Client: The target is Protein C10 from Lygus hesperus: MMSDPSIFTPETARAALNAILEALEQEDNAVKINEAKVGAGNDMLKVMQYVFPLIVQVEMDVIKKFGFTDTREGIIQFTQLIVSLEKEDDIVADLHSQVRGYYLPPVTISNDMGL

The starting nanobody, numbered sequentially along its chain, is: QVQLQESGGGLVQPGGSLRLSCAASGDISGALYVGWYRQSPGKQRELVATIILQVETYHVYSVKGRFTISRENAKNAWYLQMNSLKPEDTGVYYCHAYLDDGNQSWGQGTQVTVSS

Folding the sequences together gives this model.
């Protein structure tokens, strides 16, 4: 249901973020993302140039179903709401971290566990 | 058409602080992300910190807790506060913007040297 995004609850945020994660795993998206990641390697400049736009485009396509426009303004508005809600909802924070993990490495887990 | 200019680099002792500033000339409102990269001699340019979609900040692990990126939208500027500096932070720091039309802008770079 395309409804007013100003009524954006933690439950709706969880649904939107899960839908984004599901879309990122669909075969056509996963292939493009993997090819971009392989091409970028460990070069964060290339990751931000080639991987990040693919992730944002999937986000933009999905958030249309939740009442946001598929524009720069829409993804900014969506992201502002997610950042606000993650402060009060640990599940929103975890799901958002998983989406970010497609183009930003986790800052705490790999060093603590790899040493 | 957008030009970026860094300032605030210099020589500092380990444990010291610096504040880098990036001033943009022209319309940066279309930026999908802005940030700071650094380059040491013989190494590739690496990400230090970024602000994504105007709201999400990210700092690479090696600087998290010591560096803070911030943005001042009204001044068309963003900053890197660098605390507890270490010799491995030495390098040329570049501000960077990636726009929604796929174009990028880079500053000229500012040298940061951390030596005892």
């Amino acid at each position: 249901m395309m409804s007013d995004p100003s009524i954006f609850t933690p439950e709706t945020a969880r649904a939107a973020l899960n839908a984004i994660l599901e879309a990122l795993e669909q075969e056509d998206n996963a292939v493009k993302i993997n090819e971009a990641k392989v091409g970028a390697g460990n070069d964060m400049l290339k990751v931000m140039q080639y991987v990040f736009p693919l992730i944002v485009q999937v986000e933009m396509d999905v958030i249309k179903k939740f009442g946001f426009t598929d524009t720069r303004e829409g993804i900014i508005q969506f992201t502002q709401l997610i950042v606000s809600l993650e402060k009060e909802d640990d599940i929103v924070a975890d799901l958002h971290s998983q989406v970010r993990g497609y183009y930003l490495p986790p800052v705490t887990i790999s060093n603590d566990m790899g040493l | 058409q957008v030009q970026l200019q860094e300032s605030g680099g210099g020589l500092v002792q380990p444990g010291g602080s610096l504040r880098l500033s990036c001033a943009a000339s022209g319309d940066i409102s279309g930026a999908l992300y802005v940030g700071w990269y650094r380059q040491s001699p013989g190494k590739q340019r690496e990400l230090v910190a970024t602000i994504i979609l105007q709201v999400e900040t990210y700092h690479v692990y090696s600087v998290k807790g010591r560096f803070t990126i911030s943005r001042e939208n009204a001044k068309n500027a963003w900053y890197l506060q660098m605390n507890s500096l270490k010799p491995e932070d030495t390098g040329v720091y570049y501000c960077h913007a990636y726009l929604d039309d796929g174009n990028q802008s880079w500053g000229q770079g500012t040298q940061v040297t951390v030596s005892s």

Consultant: Every structure and binding outcome here comes from prediction, not measurement.

Client: What is your verdict on Ile52Leu: a help, a hindrance, or neither for binding?

Consultant: A predicted help, so this variant becomes the template. In CDR2, isoleucine lies against the target's Phe52 and Leu104; leucine keeps Phe52 and trades Leu104 for Tyr103. Binder Leu53 also reaches Phe52, though it leaves target Ile76. Branching farther from the backbone may suit this aromatic patch.

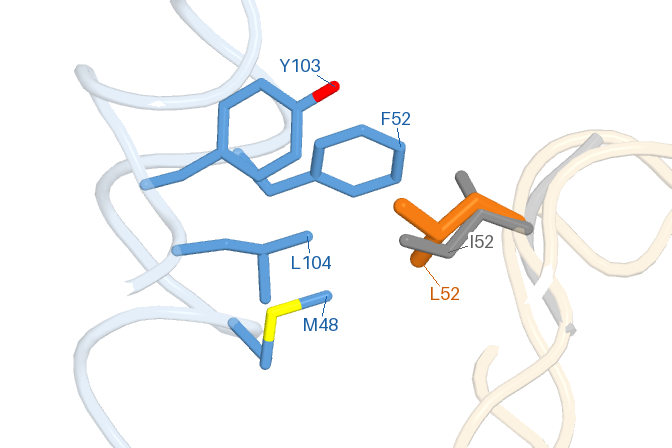
Ile52Leu beside target Phe52, Tyr103 and Leu104, with old side chains gray, new ones orange and target residues blue. In every panel, a dashed line is a polar contact in that particular model; the text follows the consensus of the predictions, so the two can differ.

Client: Is Ala31Pro favourable or unfavourable?

Consultant: Unfavourable in the prediction, so alanine stays. Either residue at this CDR1 position only grazes the target's Arg72, and the contacts don't explain the drop. Proline may constrain the loop awkwardly.

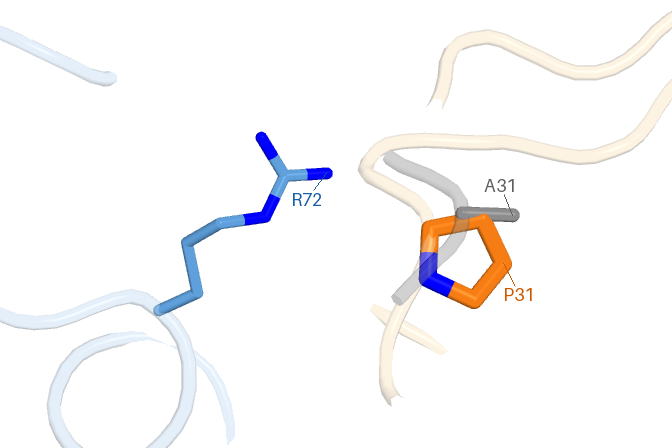
Ala31Pro near target Arg72.

Client: With Gly30Leu, would the complex be more or less stable?

Consultant: More stable, as modelled, and the edit joins the template. This CDR1 glycine offers only a backbone hydrogen bond to the target's Arg72. Leucine keeps it and rests against both Arg72 and neighbouring Glu73. Even charged residues have hydrocarbon stems, and covering them probably helps.

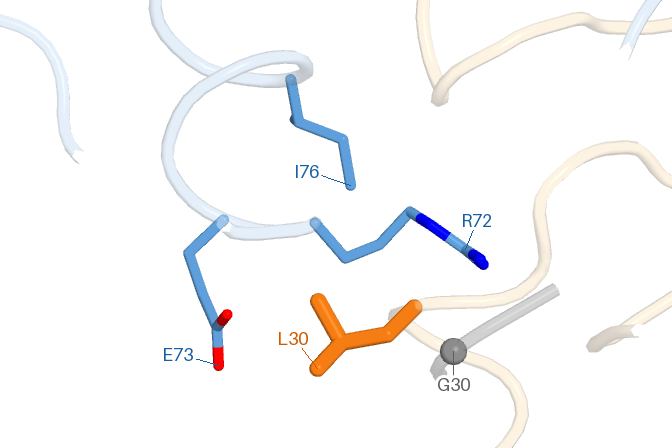
Gly30Leu with target Arg72, Glu73 and Ile76.

Client: Is the Tyr33Phe + Leu52Ile variant predicted to be the better binder?

Consultant: No, predicted far worse, so neither is kept. In CDR1, phenylalanine meets the target's Met48 and Phe52 just as tyrosine does. Isoleucine exchanges target Tyr103 for Met48 and Leu104. That reverses an earlier gain, but the contacts don't account for so large a fall, and the blame can't be divided.

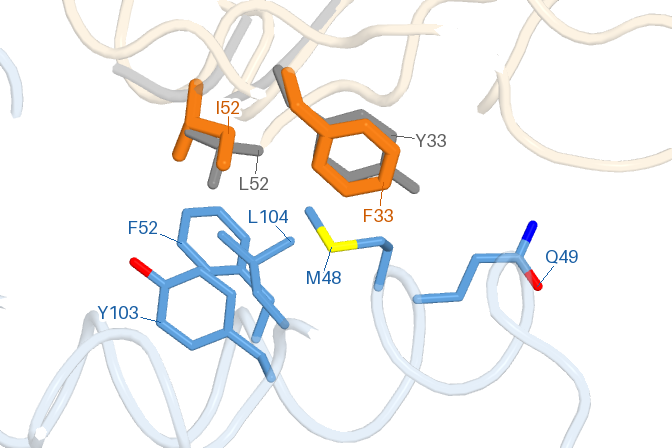
Tyr33Phe + Leu52Ile with target Met48, Phe52, Tyr103 and Leu104.

Client: Does Tyr98Leu help, hinder, or neither?

Consultant: It is predicted to hinder, so tyrosine stays. This CDR3 ring sits against the target's Pro53, whereas leucine merely brushes Met48, Gln49 and Pro53. Binder Leu30 also loses its hydrogen bond. An aromatic face is probably a better partner for the proline ring.

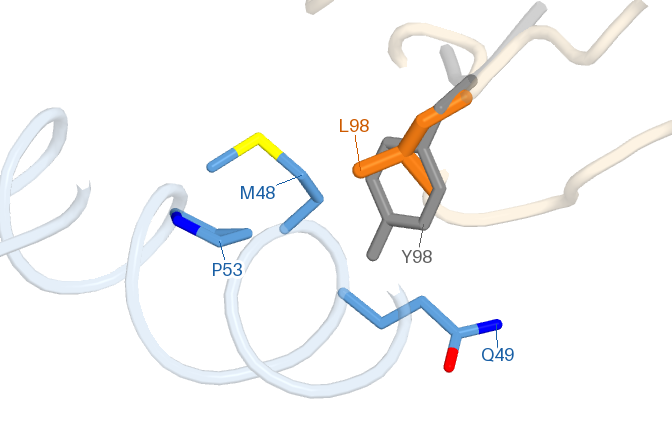
Tyr98Leu with target Met48, Gln49 and Pro53.

Client: State whether Leu32Ile + Tyr33Phe is favourable or unfavourable.

Consultant: Strongly unfavourable, by prediction, and the template stands. Leu32 in CDR1 spans the target's Phe52, Pro53, Val56 and Arg72; isoleucine retains only Phe52. Phe33 keeps tyrosine's partners. The shorter reach at 32 is a plausible cause, but Tyr33Phe appears in both steep declines and may contribute.

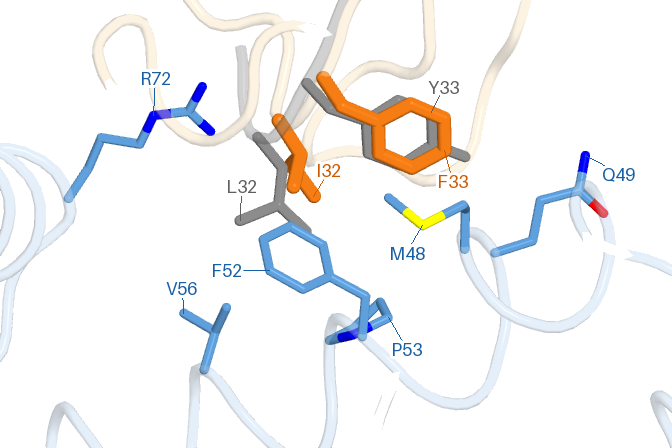
Leu32Ile + Tyr33Phe with target Met48, Phe52, Pro53, Val56 and Arg72.

Client: Would Leu52Trp make the complex more or less stable?

Consultant: About equally stable in the model, so leucine stays. Tryptophan keeps the target's Phe52 and Tyr103, adds Leu104 and hydrogen-bonds to Tyr103. However, binder Leu53 parts from target Phe52, and binder Glu56 no longer nestles against target His96. The gains and losses may cancel.

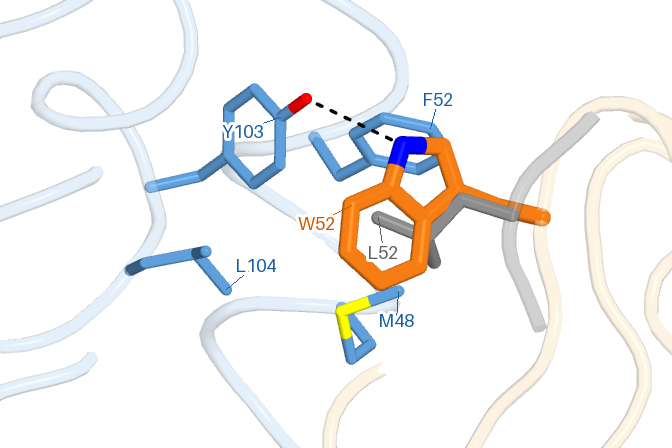
Leu52Trp with target Phe52, Tyr103 and Leu104.

Client: Is Tyr58Trp + Tyr98Arg expected to bind better?

Consultant: No, predicted worse, and both are dropped. In CDR2, Trp58 preserves contact with the target's Leu104 and Pro105 and adds a hydrogen bond to the Pro105 backbone. Arg98 leaves target Pro53 and bonds to the backbone of Gln49. Losing the ring at 98 would echo Tyr98Leu, though neither edit is isolated.

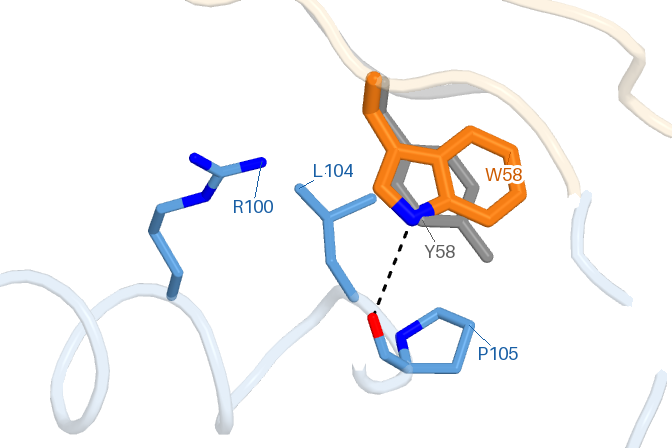
Tyr58Trp with target Arg100, Leu104 and Pro105.

Client: What is your verdict on Tyr33Ser + Glu56Ile?

Consultant: A predicted help, and both enter the template. Ser33 gives up the target's Met48 and scarcely reaches Phe52. In CDR2, Ile56 forfeits glutamate's hydrogen bonds to target His96 and Tyr103, but stays against Thr79 and His96 and adds Arg100. Nearby, binder Leu53 gains target Val56, binder Val55 gains target Val83, and binder Gln54 hydrogen-bonds to target Gln80. CDR2 may be settling more snugly, but neither edit can claim the credit alone.

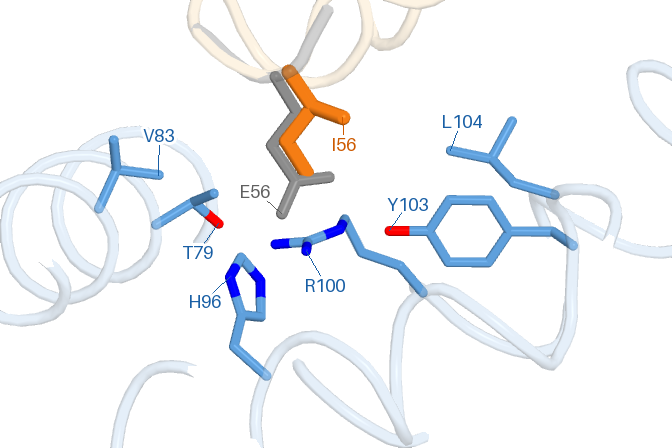
Glu56Ile with target Thr79, His96, Arg100 and Tyr103.

Client: Is Leu52Trp + Asp100Asn favourable or unfavourable?

Consultant: Predicted to be very unfavourable, so neither stays. Trp52 adds the target's Met44 to leucine's current partners, Met48, Phe52, Tyr103 and Leu104. In CDR3, Asn100 replaces the salt bridge to target Arg72 with hydrogen bonds. The lost charge is the natural suspect, since tryptophan alone looks neutral, but that comparison uses an earlier template.

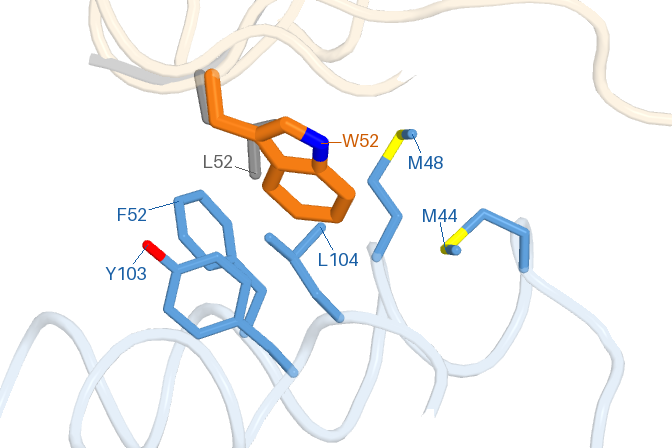
Leu52Trp with target Met44, Met48, Phe52, Tyr103 and Leu104.

Client: If Gln54Phe went in, would the complex be more or less stable?

Consultant: Much less stable, as computed, so glutamine stays. Both touch the target's Ile76 from CDR2, but phenylalanine cannot hydrogen-bond to Gln80. Binder Leu30 also loses its hold on target Arg72. The ring probably costs a polar partnership and disturbs the neighbouring loop.

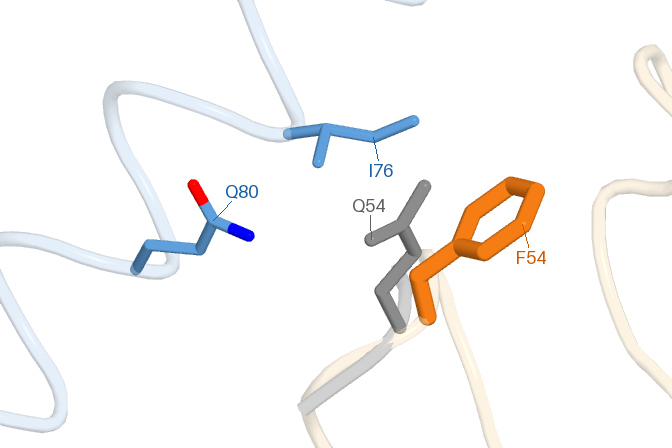
Gln54Phe with target Ile76 and Gln80.

Client: Is the Leu53Met variant the better binder?

Consultant: No, predicted comparable, and the template is unchanged. Leucine at this CDR2 position lies among the target's Phe52, Val56, Ile75 and Thr79; methionine keeps all but Ile75. This largely nonpolar patch seems to accept either hydrophobic chain.

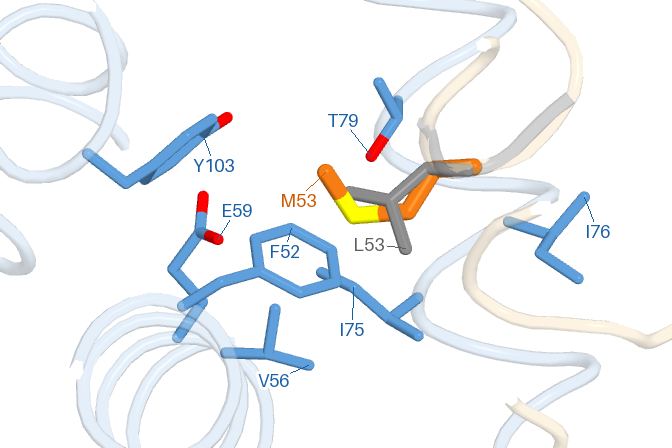
Leu53Met with target Phe52, Val56, Ile75 and Thr79.

Client: Is Leu99Phe a help, a hindrance, or neither?

Consultant: Neither, really, in the prediction, so leucine remains. Both side chains at this CDR3 position only skim the target's Arg72, so the ring seems to find little to grip.

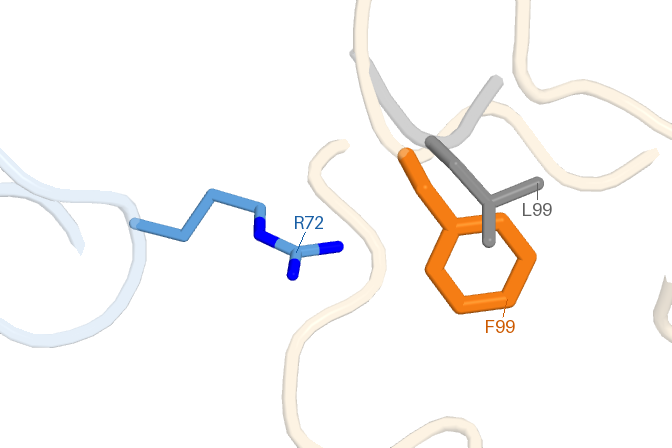
Leu99Phe near target Arg72.

Client: State whether Leu30Glu is favourable or unfavourable.

Consultant: Neither; it looks neutral in the model and isn't adopted. Glutamate keeps the backbone hydrogen bond to the target's Arg72 and swaps leucine's nonpolar contacts for a salt bridge with it. It also sits near the target's negative Glu73, and that repulsion may offset the attraction.

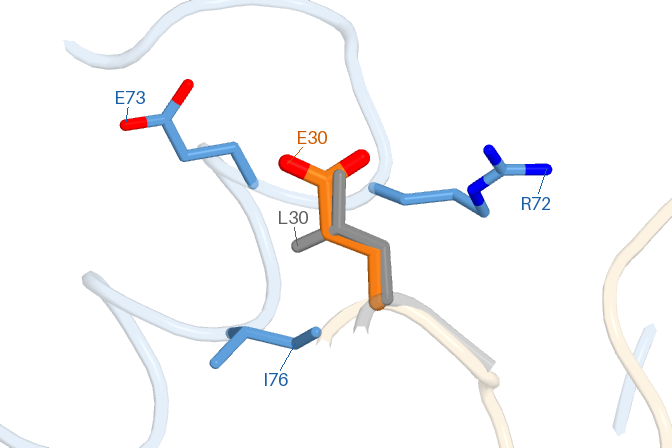
Leu30Glu with target Arg72, Glu73 and Ile76.

Client: Would Tyr58Leu leave the complex more or less stable?

Consultant: Less stable, by prediction, so tyrosine is retained. It covers the target's loop residues Leu104 and Pro105, while leucine reaches only Leu104. Binder Leu52 loses target Leu104 as well. A broad ring seems better suited to spanning this loop.

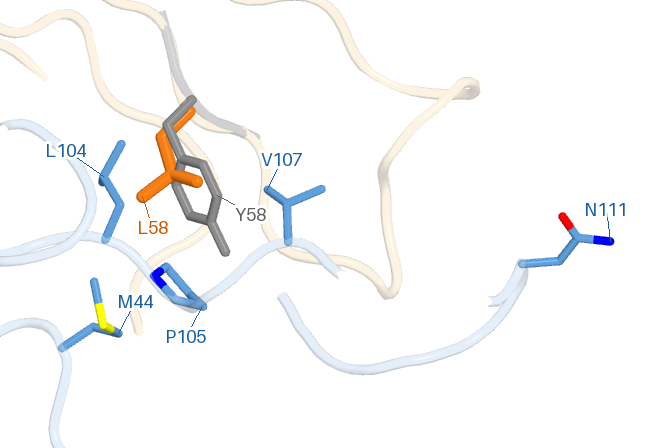
Tyr58Leu with target Leu104, Pro105 and Val107.

Client: Is Leu32Asn predicted to bind better?

Consultant: No, predicted worse, so leucine stays. Asparagine keeps the target's Phe52 and hydrogen-bonds to Arg72, but loses leucine's nonpolar contact with Val56 and Arg72. Binder Leu53 also slips off target Val56 and Thr79. The new bond apparently can't repay the lost hydrophobic fit.

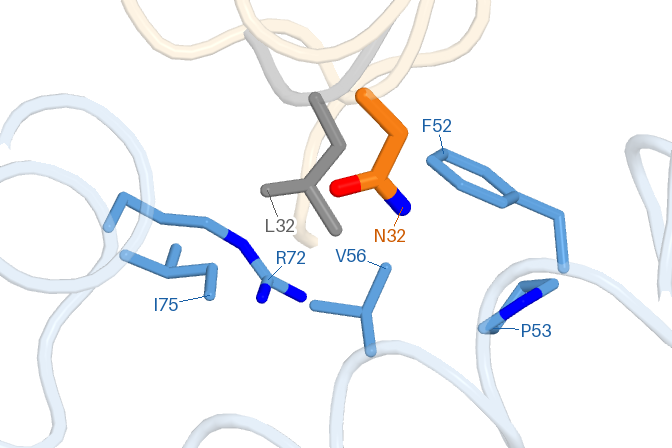
Leu32Asn with target Phe52, Val56 and Arg72.

Client: And your verdict on Ser29Ala?

Consultant: No real predicted effect, so serine stays. Either residue at this CDR1 position makes only glancing contact with the target's Ile76, so the hydroxyl seems to matter little.

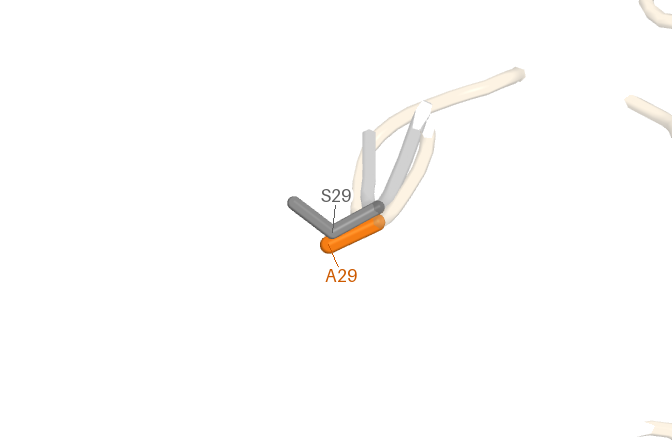
Ser29Ala, with no target residue close enough to be drawn.

Client: Which design is best overall?

Consultant: The template carrying Gly30Leu + Tyr33Ser + Ile52Leu + Glu56Ile, predicted to bind far better than the start, with a confidently modelled interface: QVQLQESGGGLVQPGGSLRLSCAASGDISLALSVGWYRQSPGKQRELVATILLQVITYHVYSVKGRFTISRENAKNAWYLQMNSLKPEDTGVYYCHAYLDDGNQSWGQGTQVTVSS

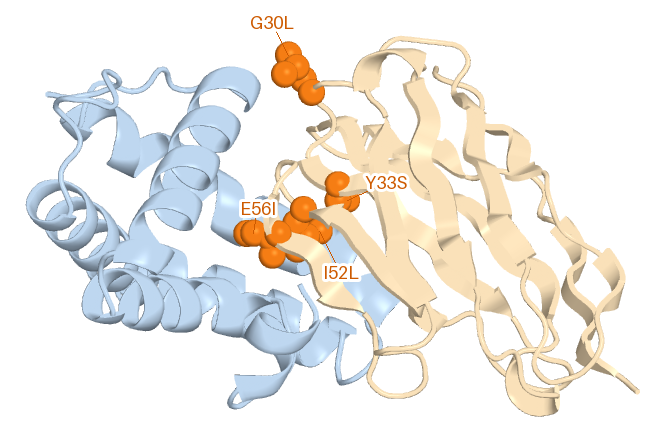
The final complex, with the target pale blue, the binder pale orange and side chains that differ from the start as orange spheres.

Client: What does this target want from a binder?

Consultant: The predictions favour a hydrophobic core around the target's Phe52: binder Leu32, leucine at 52, and leucine or methionine at 53. Binder Val55 and Ile56 extend it toward target Thr79, with Ile56 supported only alongside Ser33. They also favour tyrosines at binder 58 and 98, against target Pro105 and Pro53. The framework's Tyr37, Leu47 and Trp106 cover target Met44 and Leu45, though no variant tests them.

The preferred polar anchors are binder Gln54 to target Gln80 and, probably, binder Asp100 to target Arg72. Binder position 30 does well with a side chain that reaches that same arginine, whether leucine or glutamate, while 29 and 99 tolerate the edits tried.

The predictions argue against proline at binder 31, asparagine at 32, phenylalanine at 54, and leucine at 58 or 98. Ile32, Phe33, Arg98 and Asn100 warrant caution, although they appear only in paired edits. An extra hydrogen bond or a bigger ring does not by itself promise better predicted binding.